Client: An arginine on my target meets both the framework and CDR3 of my nanobody. The target is a rubrerythrin diiron-binding domain-containing protein from Candidatus Aerophobetes.

Target sequence: MQLTTASQVVNFARELEGKSAKLYEDLAQVYEENREAFLSLARENKKNKLRVQRVYTEVISDALETGFSFEGLNPEDYSIRTELIENNSYFDRIEIVTDAEEKIQEFYLEAAKQSKSFLTDISRAFEMMAKKRVERRLKLRSLQGTISCQEEDDLLREESG

Starting nanobody: QVQLQESGGGLVQAGGSLRLSCAASAADISLYAMGWYRQAPGKERAAAAAAFSDGSTFAADSVKGRFTISRDNAKNTVYLQMNSLKPEDTAVYYCAAEDYSRARGLYWGQGTQVTVSS

A model of the two together, with the target as the first chain:
């Protein structure tokens, strides 16, 4: 079940961006102190979905005419969570989304590599999407220490109660 | 792989200033997101500031307005100017480089101790 067509690769990229946005929206719902930071990350995911689709639209006729096909990407190699774990700490939840950003970066780097020689514009878009993940992870690492254990316990009790 | 060496740490009184330096070798820092992390006693290591290859910077809320990161690609060096230091800024400060071209491409220096006395 490998992704080999430009349409398949673009659709999977949009799926990853959507799953990532959902995780940040869920974090924003739970953690008021960092809410805007998480919502900003989610909005960027949504912009990324639109950009990937736009670039695909610009290159689709060239891909069809040349018969271009990716060597293959396995979606299982880039699987990410769609839900936060209920009993996880704030730190662990940030690790979940940080790990997801690493998987998404791996996907975009491989997709860029496989398309570099034939679909230059989409390859550049994938490279740029990969670079964004470094900045996003760094922001996440700055957020990990911003909520104390006591503050988190209080938030989780309100959420449960 | 990139190698990072921090310097400039030490003991300083609250309200004082320090400037940390991070000299890089074996790689060109223009290809990396450069950052300063810190680990206070008993706490997790957390990012304090970063300088991205496009010239933009980031600072954690806890240090915003007091810490300024800068990079000099020609000298392959990153700096952290720390002003208005507080006792809670006491930590080991680590320079880090994150490779834009590799997932899990995060590399660390050995750290430099900063101690802020009241």
């Amino acid at each position: 079940m490998q992704l080999t067509t430009a349409s398949q690769v673009v659709n999977f990229a949009r799926e990853l961006e959507g799953k990532s946005a959902k995780l940040y929206e869920d974090l924003a719902q739970v953690y008021e102190e960092n809410r805007e930071a998480f919502l900003s990350l989610a909005r960027e995911n949504k912009k990324n979905k639109l950009r990937v689709q736009r670039v695909y639209t610009e290159v689709i006729s060239d891909a069809l005419e040349t018969g271009f096909s990716f060597e293959g990407l396995n979606p299982e190699d880039y699987s990410i969570r769609t839900e936060l774990i209920e009993n996880n700490s704030y730190f662990d939840r940030i690790e979940i989304v940080t790990d997801a950003e690493e998987k998404i970066q791996e996907f975009y780097l491989e997709a860029a590599k496989q398309s570099k020689s034939f679909l230059t514009d989409i390859s550049r878009a994938f490279e740029m999407m990969a670079k964004k993940r470094v900045e996003r992870r760094l922001k996440l690492r700055s957020l990990q220490g911003t909520i104390s254990c006591q503050e988190e316990d209080d938030l989780l009790r309100e959420e449960s109660g | 792989q990139v190698q990072l060496q921090e310097s400039g740490g030490g003991l300083v009184q609250a309200g004082g200033s320090l400037r940390l330096s991070c000299a890089a070798s074996a790689a060109d820092i223009s290809l990396y997101a450069m950052g300063w992390y810190r680990q206070a006693p008993g706490k997790e290591r957390a990012a304090a500031a970063a300088a991205f290859s496009d010239g933009s910077t980031f600072a954690a809320d806890s240090v915003k307005g007091r810490f300024t990161i800068s990079r000099d690609n020609a000298k392959n060096t990153v700096y952290l100017q720390m002003n208005s230091l507080k006792p809670e800024d006491t930590a080991v400060y680590y320079c880090a480089a994150e490779d834009y071209s590799r997932a899990r491409g995060l590399y660390w220096g050995q750290g430099t101790q900063v101690t802020v006395s009241s």

How do they fit together?

Consultant: The structures and binding effects are all computed estimates, untested by experiment. Numbering is sequential along each chain, not by an antibody scheme.

That arginine, target R141, hydrogen-bonds with binder Y37, pairs backbones with binder A47 and forms a salt bridge with binder E98. CDR2 lies against target E135, L138, K139 and S142, while CDR3 also covers target E102, Q105, E106, K131, V134 and R137. I call the best design so far the baseline, and every substitution is in the binder.

Client: My colleague wonders whether A103N/R104N is predicted to bind better or worse than the start. What is your opinion?

Consultant: Far worse. Binder A103 originally rests on target Q105 and E106, and binder R104 forms salt bridges with target E102 and E106. The variant has no reliable modelled placement, and neither substitution can be blamed alone.

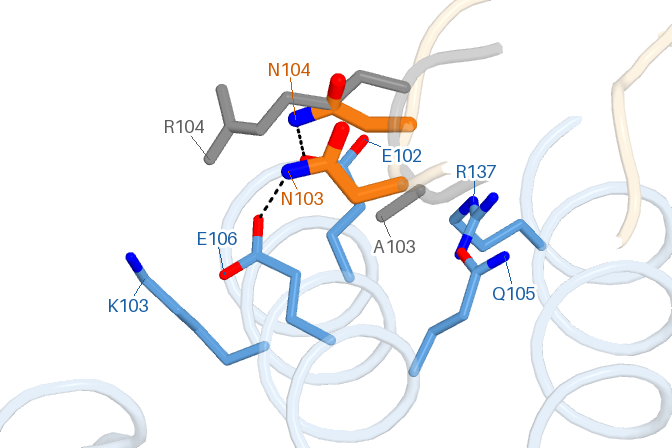
A103N/R104N, with old side chains gray, new ones orange, and target E102, K103, Q105, E106 and R137 blue. Only one of the repeated predictions is pictured each time, with dashes for its possible hydrogen bonds; the description keeps to bonds found in a majority of the models.

Client: Is predicted binding preserved, improved or reduced following F58→H/S101→W?

Consultant: Improved, and this becomes the baseline. Binder H58 keeps the phenylalanine's contact with target K139, and its polar ring adds a hydrogen bond to target S142. Binder S101 only grazes target L109, whereas tryptophan lies against target E127 and K131. Either substitution, or both, could supply the gain.

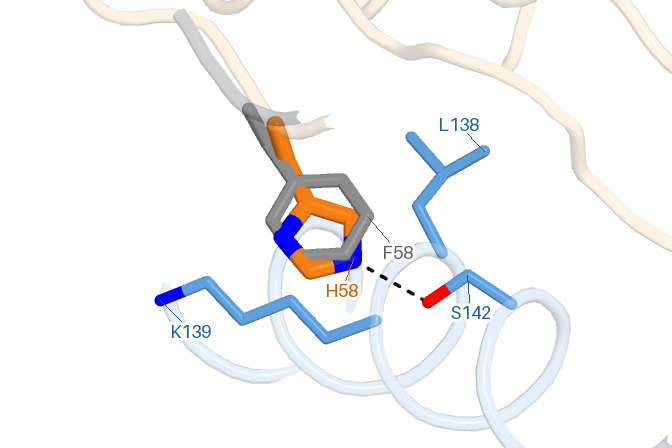
F58→H with target L138, K139 and S142.

Client: Tell me plainly whether F52→N/Y100→H helps or harms modelled binding.

Consultant: It harms it severely. In the baseline, binder F52 covers target E135 and L138, and binder Y100 covers target K131 and V134. With smaller, more polar replacements, no dependable pose emerges. Lost nonpolar contact is a plausible cause, at either position.

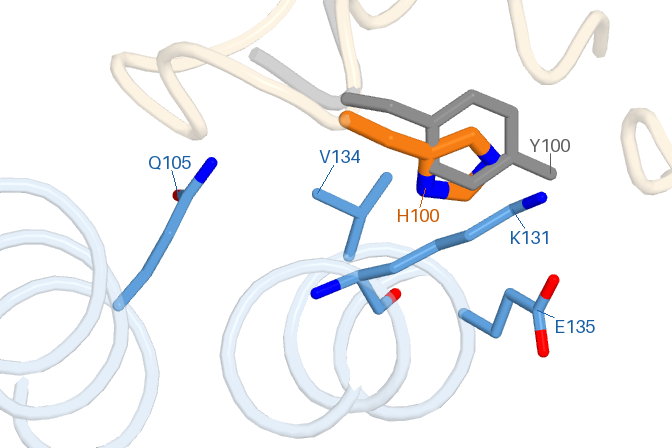
Y100→H, laid onto the earlier design's pose, with target Q105, K131, V134 and E135.

Client: What does A50→S do to predicted affinity?

Consultant: It lowers it. Serine touches target L138 just as alanine does, and that leucine gains contact with binder A33 while losing binder Y37. A hydroxyl probably sits poorly against so greasy a side chain.

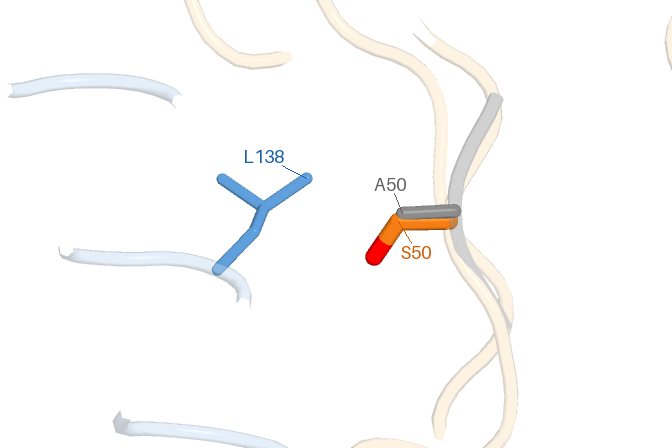
A50→S with target L138.

Client: Is R104→S a predicted improvement over the baseline?

Consultant: No, it is on par and is not carried forward. Serine gives up the salt bridge to target E106 and only brushes target E102, but removes a positive charge near target K103. Binder W101 also gains contact with target L109, and binder A103 with target Q105. These effects may cancel.

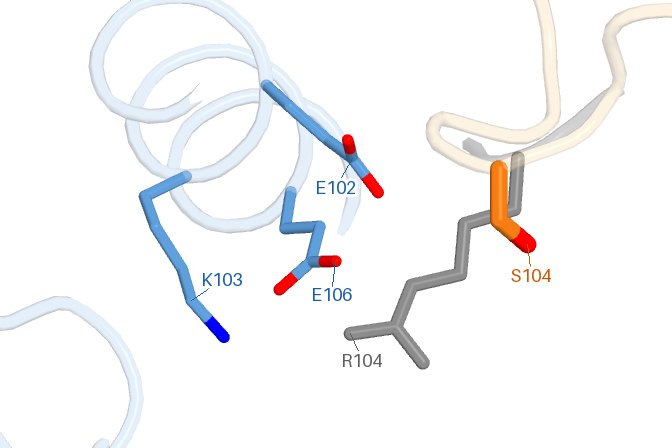
R104→S with target E102, K103 and E106.

Client: My colleague asks whether Y100→F/R104→Y is expected to bind more strongly or more poorly than the baseline. Which is it?

Consultant: Much more poorly. Binder Y100, against target K131 and V134, loses its hydroxyl, while binder R104 trades the charge that pairs with target E106 for a bulky ring. The modelled complex is too uncertain to show which matters.

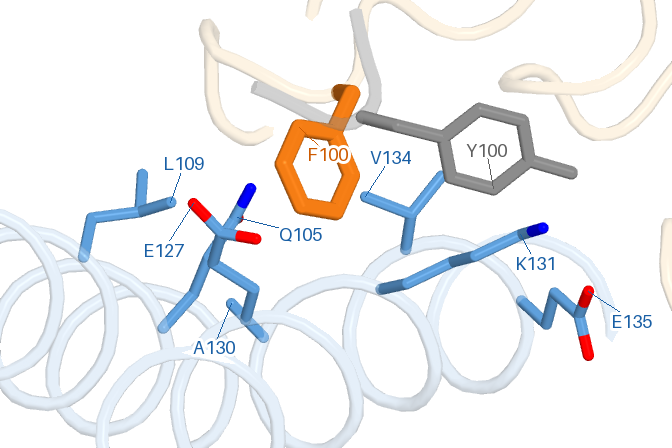
Y100→F with target residues including Q105, K131, V134 and E135.

Client: Following L106→F, is computed binding preserved, improved or reduced?

Consultant: Reduced. Binder L106 hardly reaches target R141, and phenylalanine settles against it, but binder R104 loses its packing with target E102. The larger ring may shift CDR3, so an added contact need not be a net gain.

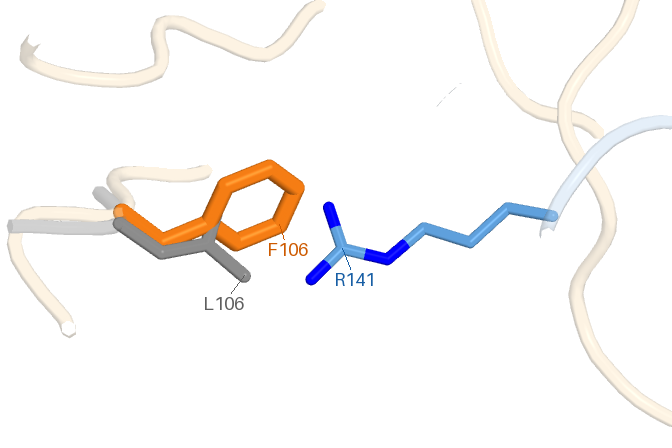
L106→F with target R141.

Client: Plainly, does Y100→E help or harm predicted binding?

Consultant: It harms it greatly. The ring lying on target K131 and V134 is gone, and no trustworthy arrangement results. Glutamate might seem a partner for the lysine, but it probably covers the valine poorly and may be repelled by target E135.

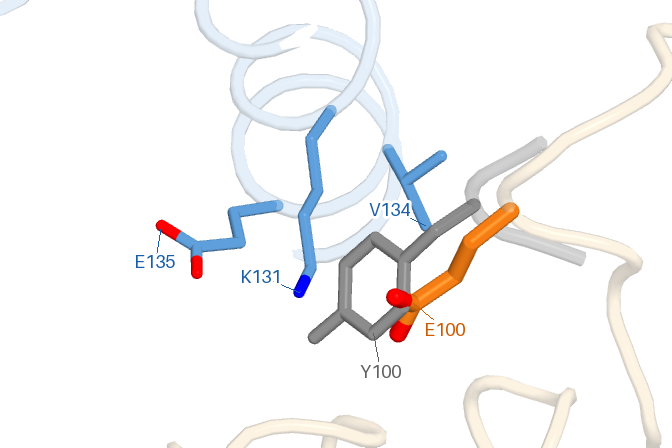
Y100→E with target K131, V134 and E135.

Client: What does Y100→F alone do to expected affinity?

Consultant: It lowers it. Phenylalanine keeps the contacts with target K131 and V134 and adds target E135, so the contacts do not explain the preference for tyrosine. The drop is milder than with Y100→F/R104→Y, suggesting that R104→Y adds harm in that pair.

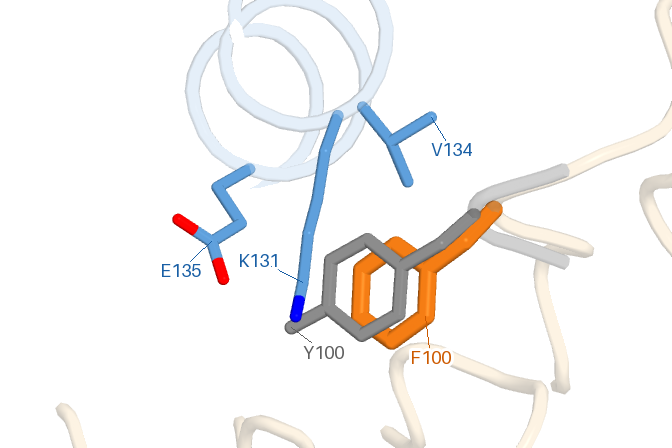
Y100→F with target K131, V134 and E135.

Client: Does W101→Y improve on the baseline in the predictions?

Consultant: Yes, and it becomes the baseline. Both rings lie against target E127 and K131, so the partners alone do not explain the gain. The smaller ring with its hydroxyl may suit that charged patch better.

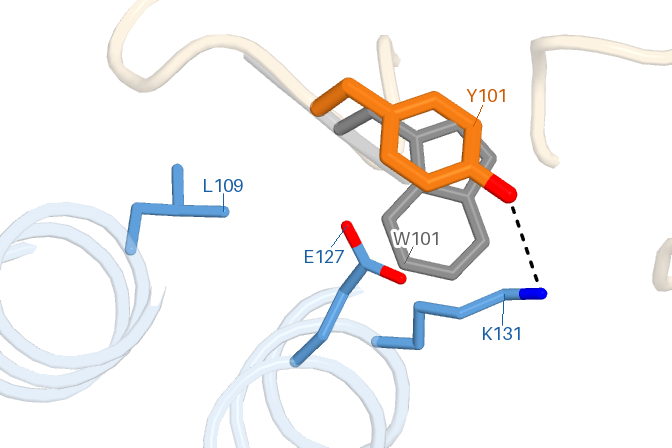
W101→Y with target L109, E127 and K131.

Client: My colleague and I disagree about S53→V. Is it predicted to bind better or worse than the baseline?

Consultant: Worse, by a wide margin. Binder S53 only skims target K131, and valine makes no consistent target contact. However, binder Y100 loses the hydrogen bond and packing it has with target E135 in this baseline. The branched side chain may disturb the neighboring loops.

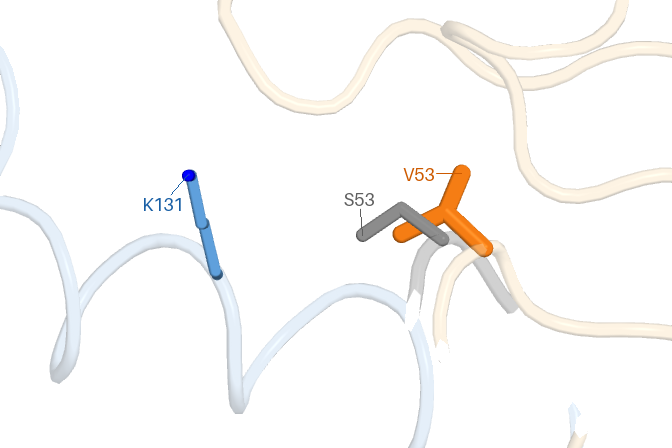
S53→V with target K131.

Client: Is modelled binding preserved, improved or reduced with F52→R/A103→N?

Consultant: Sharply reduced. Binder F52, on target E135 and L138, becomes charged, and binder A103, on target E106, becomes larger and polar. Without a credible pose or either substitution on its own, I cannot divide the blame.

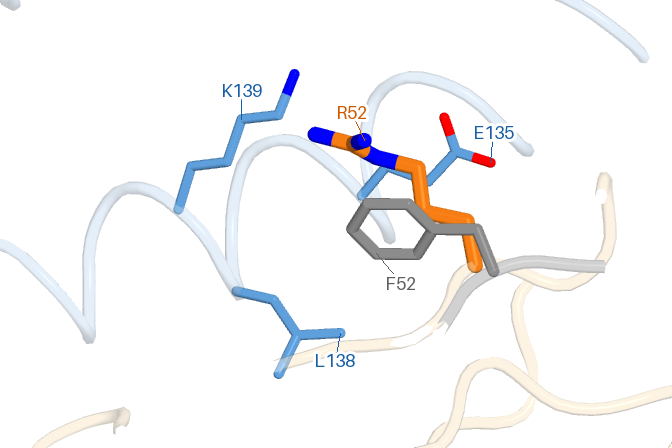
F52→R, laid onto the earlier design's pose, with target E135, L138 and K139.

Client: Tell me whether H58→F/Y101→N helps or harms computed binding.

Consultant: It harms it. Binder F58 still touches target K139 and S142 but lacks the histidine's hydrogen bond. Binder N101 leaves target E127 and K131 and scarcely reaches target L109. Binder Y100 also swaps its contacts with target E135 for a backbone hydrogen bond to target Q105. Either substitution may contribute to the loss.

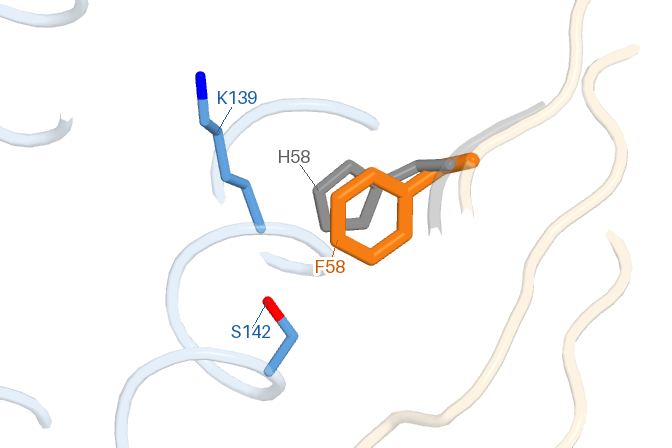
H58→F with target K139 and S142.

Client: What does R104→G do to predicted affinity?

Consultant: It raises it, giving a new baseline. Arginine forms salt bridges with target E102 and E106 but sits near the positive target K103; glycine only lightly touches target E102 and Q105. Binder Y100 gains a backbone hydrogen bond to target Q105 and leaves target E135. Serine also removes the charge, yet only ties an earlier baseline, so glycine's backbone freedom may be what helps.

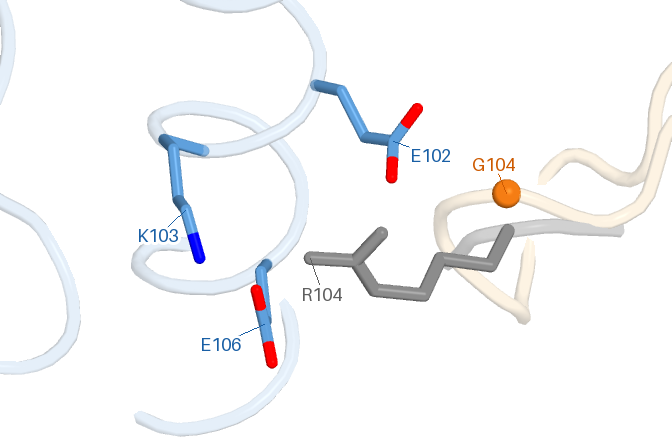
R104→G with target E102, K103 and E106.

Client: Is F52→L a modelled improvement over that baseline?

Consultant: No, it is a large step backward. Leucine keeps the contact with target E135 but loses target L138. Binder A47 loses its backbone bond to target R141, and binder H58 parts from target K139 and S142. Hydrophobicity alone seems insufficient: the flat ring may seat this whole side of the interface.

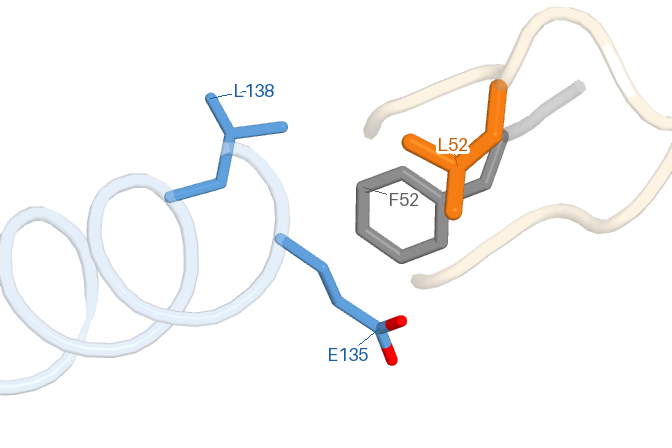
F52→L with target E135 and L138.

Client: My colleague would value your opinion on F52→K. Is it expected to bind more strongly or more poorly?

Consultant: Far more poorly. The ring against target E135 and L138 is lost, and the binder finds no convincing placement. Lysine could in principle pair with the glutamate, but apparently cannot replace the ring's broad surface.

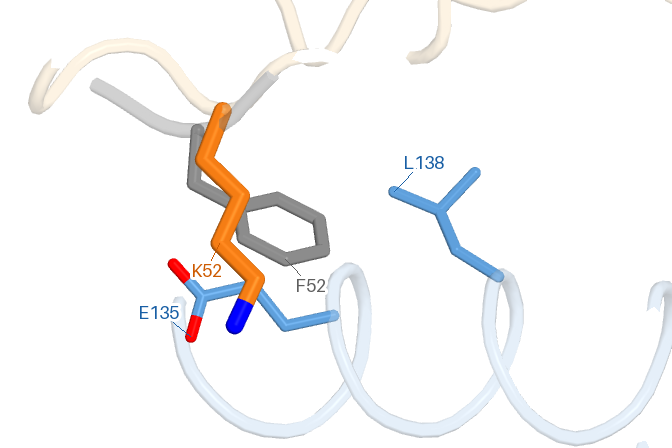
F52→K with target E135 and L138.

Client: Is predicted binding preserved, improved or reduced following F52→D?

Consultant: Greatly reduced. Aspartate loses target L138 and puts a negative charge against target E135, which probably repels it. Although binder A33 gains contact with target L138, binder Y37 loses it, and binder H58 loses its hydrogen bond to target S142.

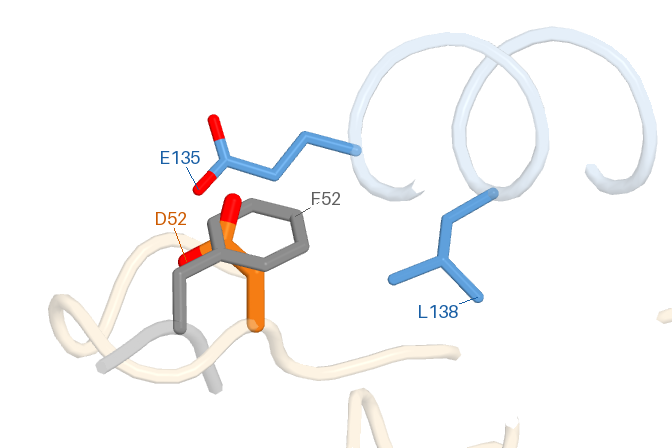
F52→D with target E135 and L138.

Client: Which design comes out best overall?

Consultant: The one carrying F58→H/S101→Y/R104→G. It is predicted to bind far better than the start, with a confidently modelled interface.

Final sequence: QVQLQESGGGLVQAGGSLRLSCAASAADISLYAMGWYRQAPGKERAAAAAAFSDGSTHAADSVKGRFTISRDNAKNTVYLQMNSLKPEDTAVYYCAAEDYYRAGGLYWGQGTQVTVSS

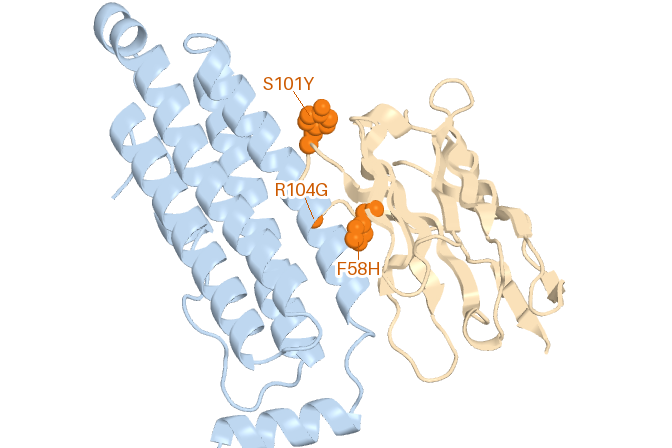
The whole final complex, with the target pale blue, the binder pale orange and the side chains that differ from the start as orange spheres.

Client: So what does this target want from a binder?

Consultant: The predictions favor aromatic rings laid along its helical surface. Binder F52 covers target E135 and L138, binder Y100 covers target K131 and V134, and binder Y101 rests on target E127 and K131, hydrogen-bonding to that lysine in the final model.

They also favor a small nonpolar alanine at binder position 50, beside target L138, and glycine at binder position 104. Binder H58 offers a hydrogen bond to target S142, though its benefit is never isolated. Binder Y37 and A47 hold target R141, binder E44 meets target F91, and binder E98 pairs with target R137, but no variant probes these.

The predictions argue against charged or aliphatic replacements for binder F52, glutamate or even phenylalanine for Y100, and serine for A50. They also disfavor valine for binder S53 and phenylalanine for L106, although the original residues have little target contact. Despite its many charges, this surface appears to reward well-fitted rings more than the salt bridges from binder position 104.